User: The target is 3-hydroxyacyl-[acyl-carrier-protein] dehydratase FabZ.

Target sequence: MSTEKINFDIHKILTLLPHRYPILLVDRVLELEPHKAIKALKNVTVNEPFFTGHFPKRPVMPGVLIIEALAQAAALLTFAEAQPKDPENTLYYFVGIDNARFKRVVEPGDQLILNVTFERYIRGIWKFKAVAEVDGKVAAEAELMCTVKTADAAP

Starting minibinder: GEREVEVVFDKKSNRLRIVSEVDDPSLLAHVQVYVREMLIAVKNGLLSKDEFVRAVEEYFRIFGLKVEVELEERDGNYVVTLRFKDSSQ

The two are predicted to dock like this:
Amino acid sequence: MSTEKINFDIHKILTLLPHRYPILLVDRVLELEPHKAIKALKNVTVNEPFFTGHFPKRPVMPGVLIIEALAQAAALLTFAEAQPKDPENTLYYFVGIDNARFKRVVEPGDQLILNVTFERYIRGIWKFKAVAEVDGKVAAEAELMCTVKTADAAP
Amino acid sequence: GEREVEVVFDKKSNRLRIVSEVDDPSLLAHVQVYVREMLIAVKNGLLSKDEFVRAVEEYFRIFGLKVEVELEERDGNYVVTLRFKDSSQ
């Protein structure tokens, strides 16, 4: 039986999420409490593809990609409890974002800690509270609404 | 199908309005958050207009989306047109 506090590496993440380079934004799950919360990690490096245009002389992680990383952590929380029956054809995407706030710049060299807490599930929509931190200080926060769809076979 | 999104950004208020028939909440969230951030950078002199166009096109290409971007300045507004090529479902 698994322990109450679960952690896992990139190899397990790749079995749970369909995202790959360059859009997979979670490197490690540090802690996961089933049905409840996840703490995950994104190492932000100088070699991220999104720094080429944001900004040419000052690399700053785009706020929307911080939110995307939080959404991927939310998906891991969801899928770790109920692994998709067909993970290759299961799409997890967010349908809404509320109360997004960007409080600190995230730069190369930062370890972005992704804290996501499940709030409720209604009619196929998961809602989460999400907080991204660097060095123990909030960089971004938002409320996320996410859903899962099975990709259709070719028409 | 080609999907088109128009963004109108008021330079005085930093308010952004999206005009689109696209029914893709994730795509629209990327446009709303990312493109607004980039337009503020243009307004503040951190990006040229040419740098904005290239950067937004590359950003969406990272997500597998080919987009043609036009940026115009009209009557105190930036107007951005994004035409996504690998649409449509």

The structures and binding effects are all predictions, not measurements, and may be mistaken.

What does I62M do in the binder's second helix?

Model: Predicted binding is improved, and I62M is kept. Methionine rests against target P22, P49 and F50, just as isoleucine does. Its flexible, unbranched chain may fit this nonpolar patch more comfortably, though the contacts alone don't explain the gain.

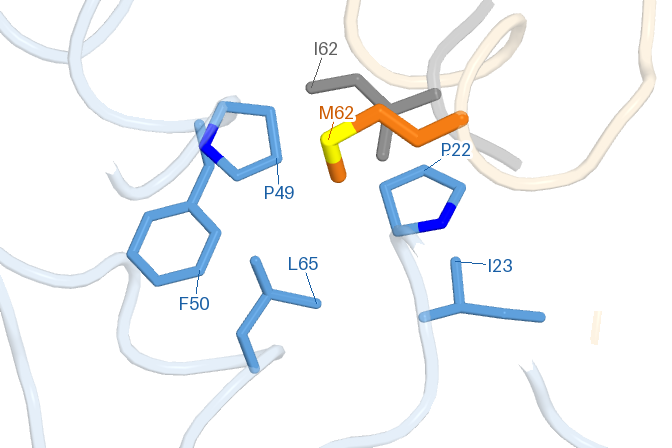
I62M beside target P22, I23, P49, F50 and L65, with the old side chain gray, the new one orange and target residues blue. Throughout, dashed lines are the polar contacts of just the one model drawn; some don't hold up in repeat predictions, and the text doesn't count them.

User: What about L47M in a loop, with F63G in the second helix?

Model: The modelled interface deteriorates sharply, so both are dropped. Beforehand, L47 lies against target F55 and P56, and F63 against target I23 and L65. Afterwards, the binder cannot be placed reliably. Glycine removes a nonpolar ring and may loosen the helix, but either mutation could be responsible.

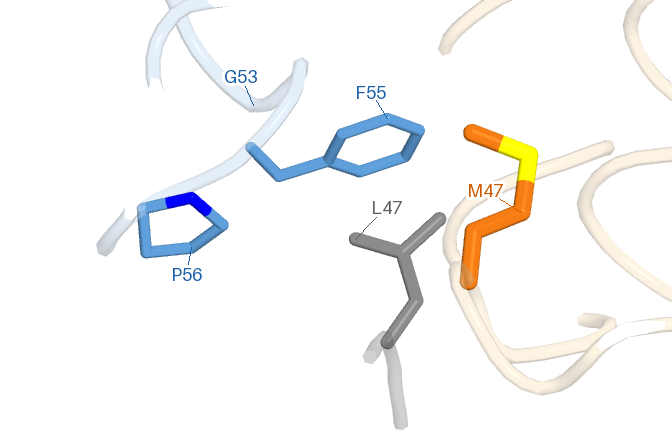
L47M near target G53, F55 and P56.

User: And E51G, in the second helix?

Model: It is expected to reduce affinity, so E51 stays. Glutamate only grazes target P56, and glycine makes no lasting contact. With so little contact lost, the cost may come from glycine's poor support for a helix.

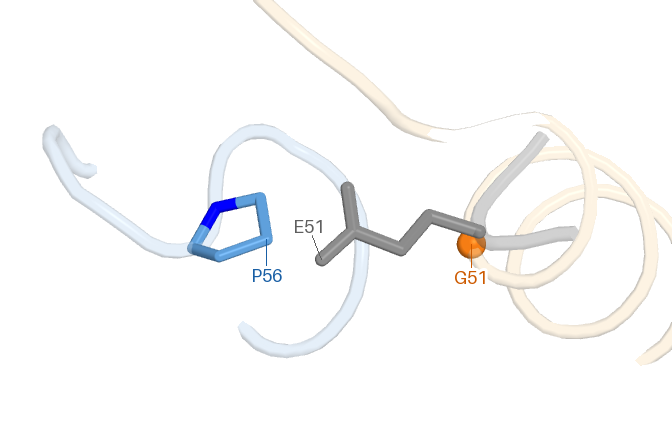
E51G near target P56.

User: How does F63R fare?

Model: This is expected to be a much weaker binder, and it is discarded. Arginine forms a salt bridge with target E68 but gives up the ring's contacts with target I23 and L65. The charge pair apparently cannot repay the loss of nonpolar packing.

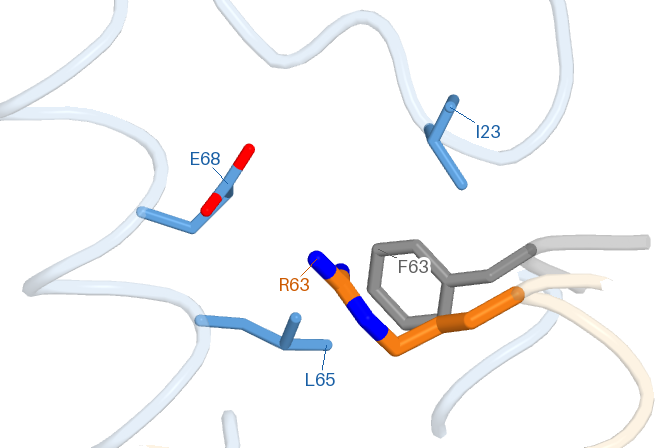
F63R with target I23, L65 and E68.

User: What happens with D24E in a loop and Y34N in the first helix?

Model: Predicted binding is greatly reduced, and neither is kept. D24 has no stable contact, whereas Y34 leans on target P62 and V64. The mutant has no dependable bound arrangement. Replacing that ring with a small polar group is the likelier cause, although the trial doesn't separate the mutations.

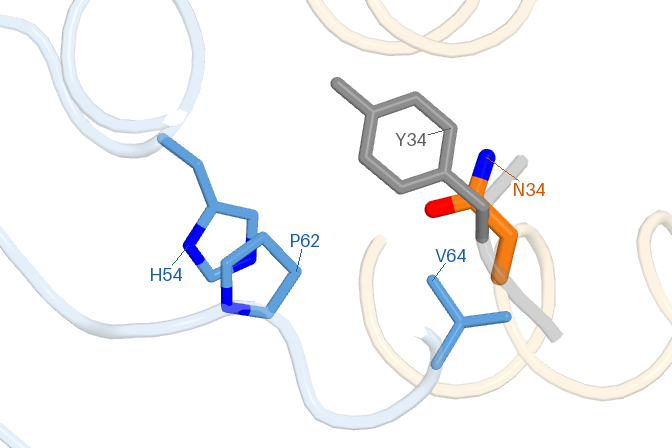
Y34N with target H54, P62 and V64.

User: What does S26H do in the first helix?

Model: It is expected to enhance affinity greatly, and joins I62M in the best design so far. Serine hardly reaches target Y93 and F94. Histidine packs against both and hydrogen-bonds to target E68, probably because its ring offers both a flat surface and polar nitrogens. Binder H30 also gains packing and a hydrogen bond with E68, while binder Y34 and Y59 lose touch with target V64.

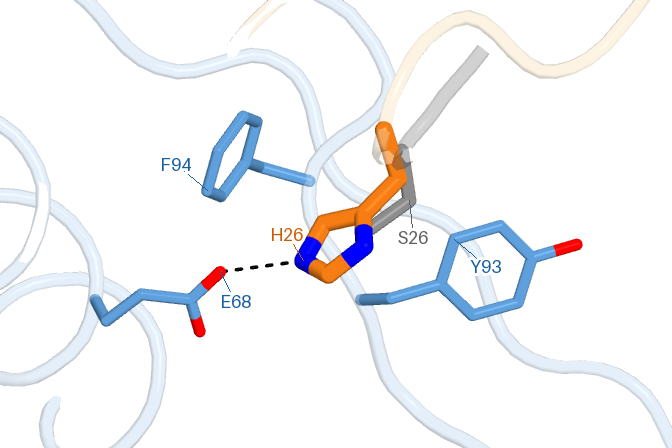
S26H with target E68, Y93 and F94.

User: And A41Y, further along that helix?

Model: The modelled interface deteriorates badly, so alanine stays. A41 sits against target F55, and with tyrosine there is no trustworthy placement of the binder. The space may suit a methyl group better than a bulky ring.

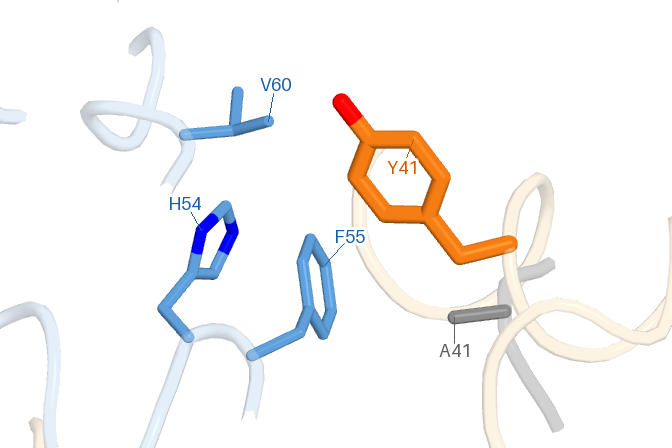
A41Y near target H54, F55 and V60.

User: What about A29I with V33Y, both in the first helix?

Model: The modelled interface improves, and both are carried forward. A29 touches only target F94, while isoleucine extends along the target strand over F94, V95, G96 and I97. Y33 keeps valine's contacts with target V64 and F102 and adds A100. Covering more nonpolar surface plausibly helps, but neither mutation can be credited alone here.

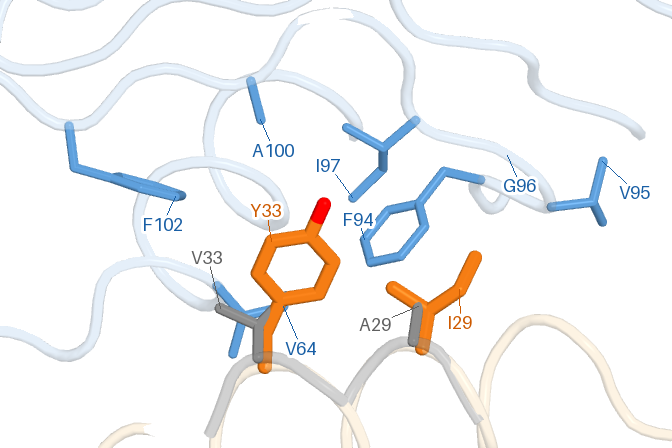
A29I and V33Y with target V64, F94, V95, G96, I97, A100 and F102.

User: What does I29R do from there?

Model: Predicted binding is reduced, so I29 remains. Arginine still touches target F94 and I97 and hydrogen-bonds to the F94 backbone, but loses V95 and G96. Binder P25 also loses target V95, and binder H26 loses target Y93 and F94. The long, charged chain seems to disturb packing along the strand.

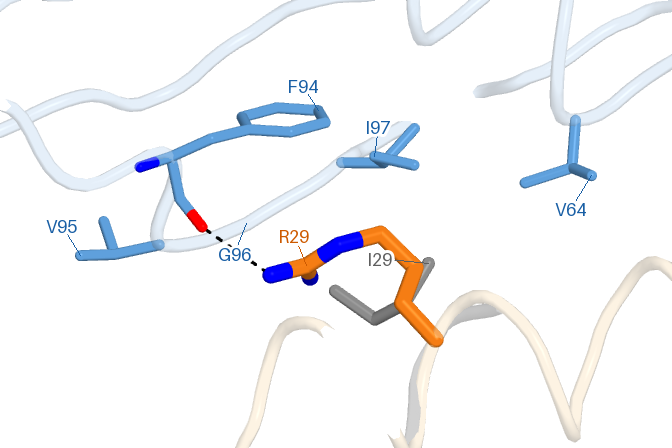
I29R with target V64, F94, V95, G96 and I97.

User: Suppose A41Y is now paired with M62L?

Model: The pair is expected to reduce affinity and is set aside. This time Y41 rests on target F55, as alanine does, and L62 retains methionine's contacts with target P22, P49 and F50. Binder M38 gains target F55, while binder L47 loses target P56. The earlier A41Y result casts suspicion on tyrosine, but leucine's share is unknown.

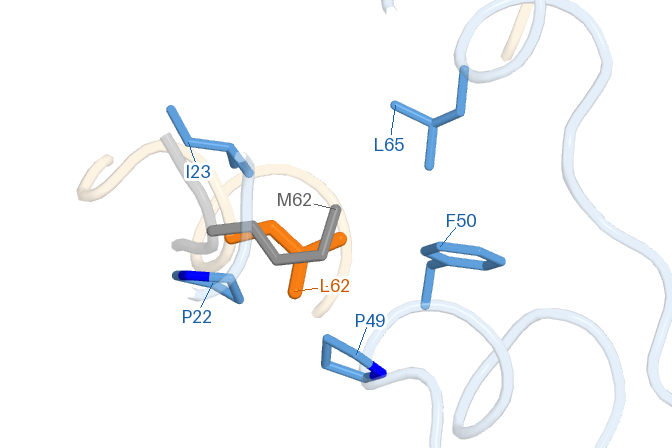
M62L beside target P22, I23, P49, F50 and L65.

User: How about F63W?

Model: Predicted binding is essentially unchanged, and F63 stays. In the best design so far, phenylalanine touches target I23. Tryptophan keeps that contact and reaches target E68. Set beside the arginine result, this suggests that nonpolar packing on I23 matters more here than reaching E68.

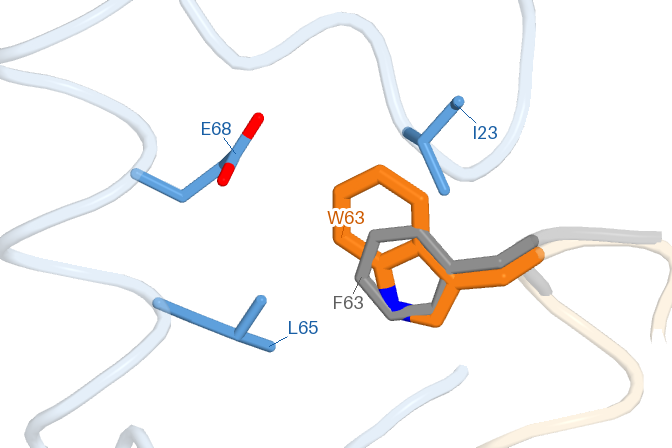
F63W with target I23, L65 and E68.

User: And Y33I?

Model: Affinity is expected to stay about the same, so Y33 is retained. Isoleucine holds on to target V64 and F102 but loses A100, while binder F63 regains target L65. Tyrosine thus looks dispensable, hinting that A29I supplies much of their joint gain.

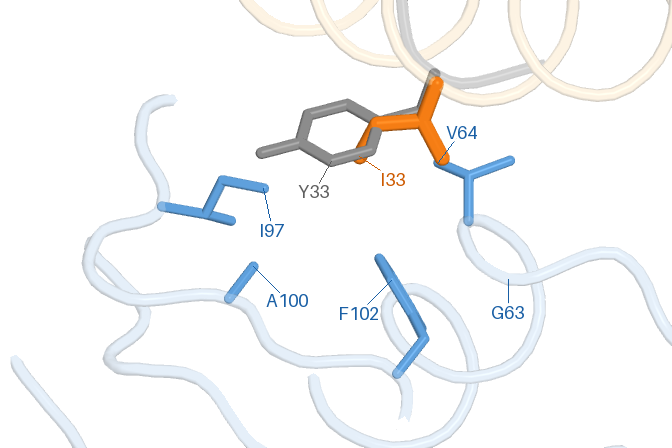
Y33I with target G63, V64, I97, A100 and F102.

User: What does the loop mutation L46I do?

Model: The modelled interface is about as good as before, and the mutation is not adopted. Leucine has no persistent contact, whereas isoleucine reaches target F55. Meanwhile, binder E37 loses its hydrogen bond to the backbone of target G63, so the changes may offset each other.

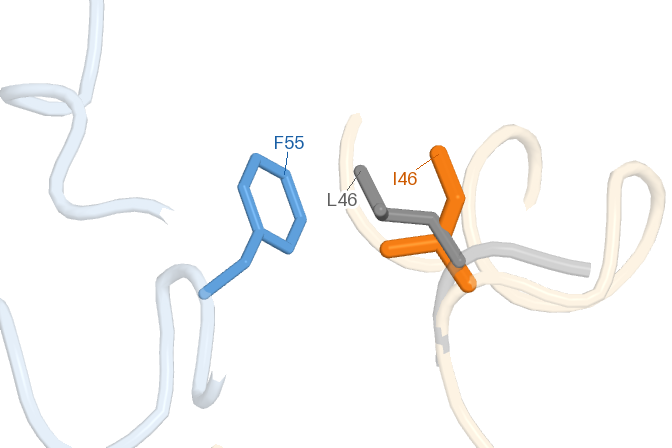
L46I near target F55.

User: What about M38R, in the first helix?

Model: It is expected to be a far weaker binder, so M38 stays. Both side chains lie against target H54, and arginine even adds a hydrogen bond to it, so the contacts don't explain the drop. One possibility is that partly burying a charge costs more than the bond returns.

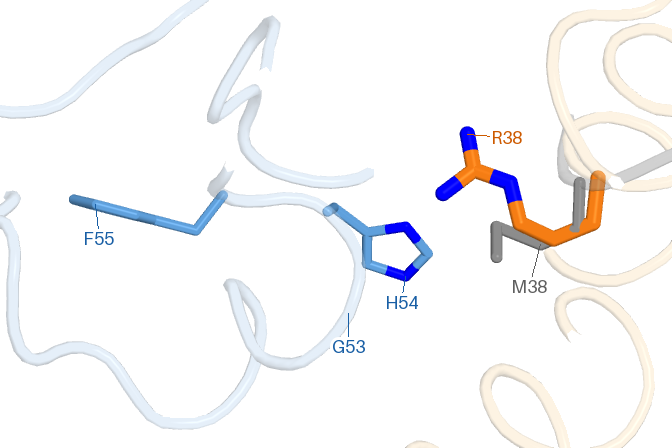
M38R with target G53, H54 and F55.

User: And E51Q?

Model: Predicted binding is roughly unchanged, leaving E51 in place. Glutamine brushes target P56 as glutamate does, although binder E37 loses its hydrogen bond to the target G63 backbone. Since glutamine is tolerated and glycine is not, helix support probably matters more here than charge.

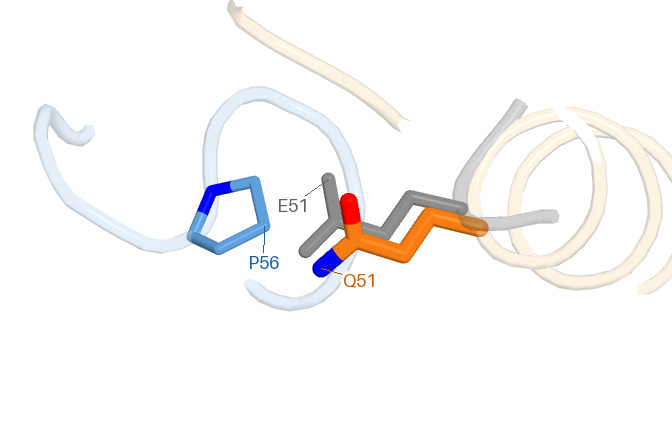
E51Q near target P56.

User: Which design comes out best overall?

Model: The one carrying S26H, A29I, V33Y and I62M. It is expected to be a much stronger binder than the starting design, and its interface is modelled with confidence.

Final sequence: GEREVEVVFDKKSNRLRIVSEVDDPHLLIHVQYYVREMLIAVKNGLLSKDEFVRAVEEYFRMFGLKVEVELEERDGNYVVTLRFKDSSQ

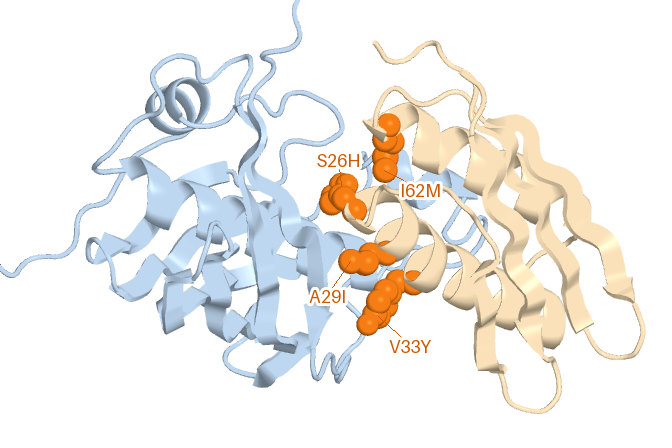
The final complex, with the target pale blue, the binder pale orange and the side chains that differ from the start as orange spheres.

User: What does this target want from a binder?

Model: The predictions favor broad nonpolar packing with well-placed hydrogen bonds. On the binder's first helix, they favor histidine at 26, which joins H30 in bonding to target E68. They also favor a nonpolar side chain such as isoleucine at 29, along target F94 to I97, and either tyrosine or isoleucine at 33, against target V64 and F102. Binder Y34, E37 and M38 gather around target H54, offering a ring, a hydrogen bond and an uncharged chain, while a small residue at 41 suits target F55.

On the second helix, the predictions favor methionine at 62 against target P22, P49 and F50, an aromatic ring at 63 against target I23, and glutamate or glutamine at 51.

They disfavor arginine at 29, 38 or 63, even though it gains a polar contact each time, as well as tyrosine at 41 and glycine at 51. Y34N and F63G also look risky, though each appears only alongside another mutation.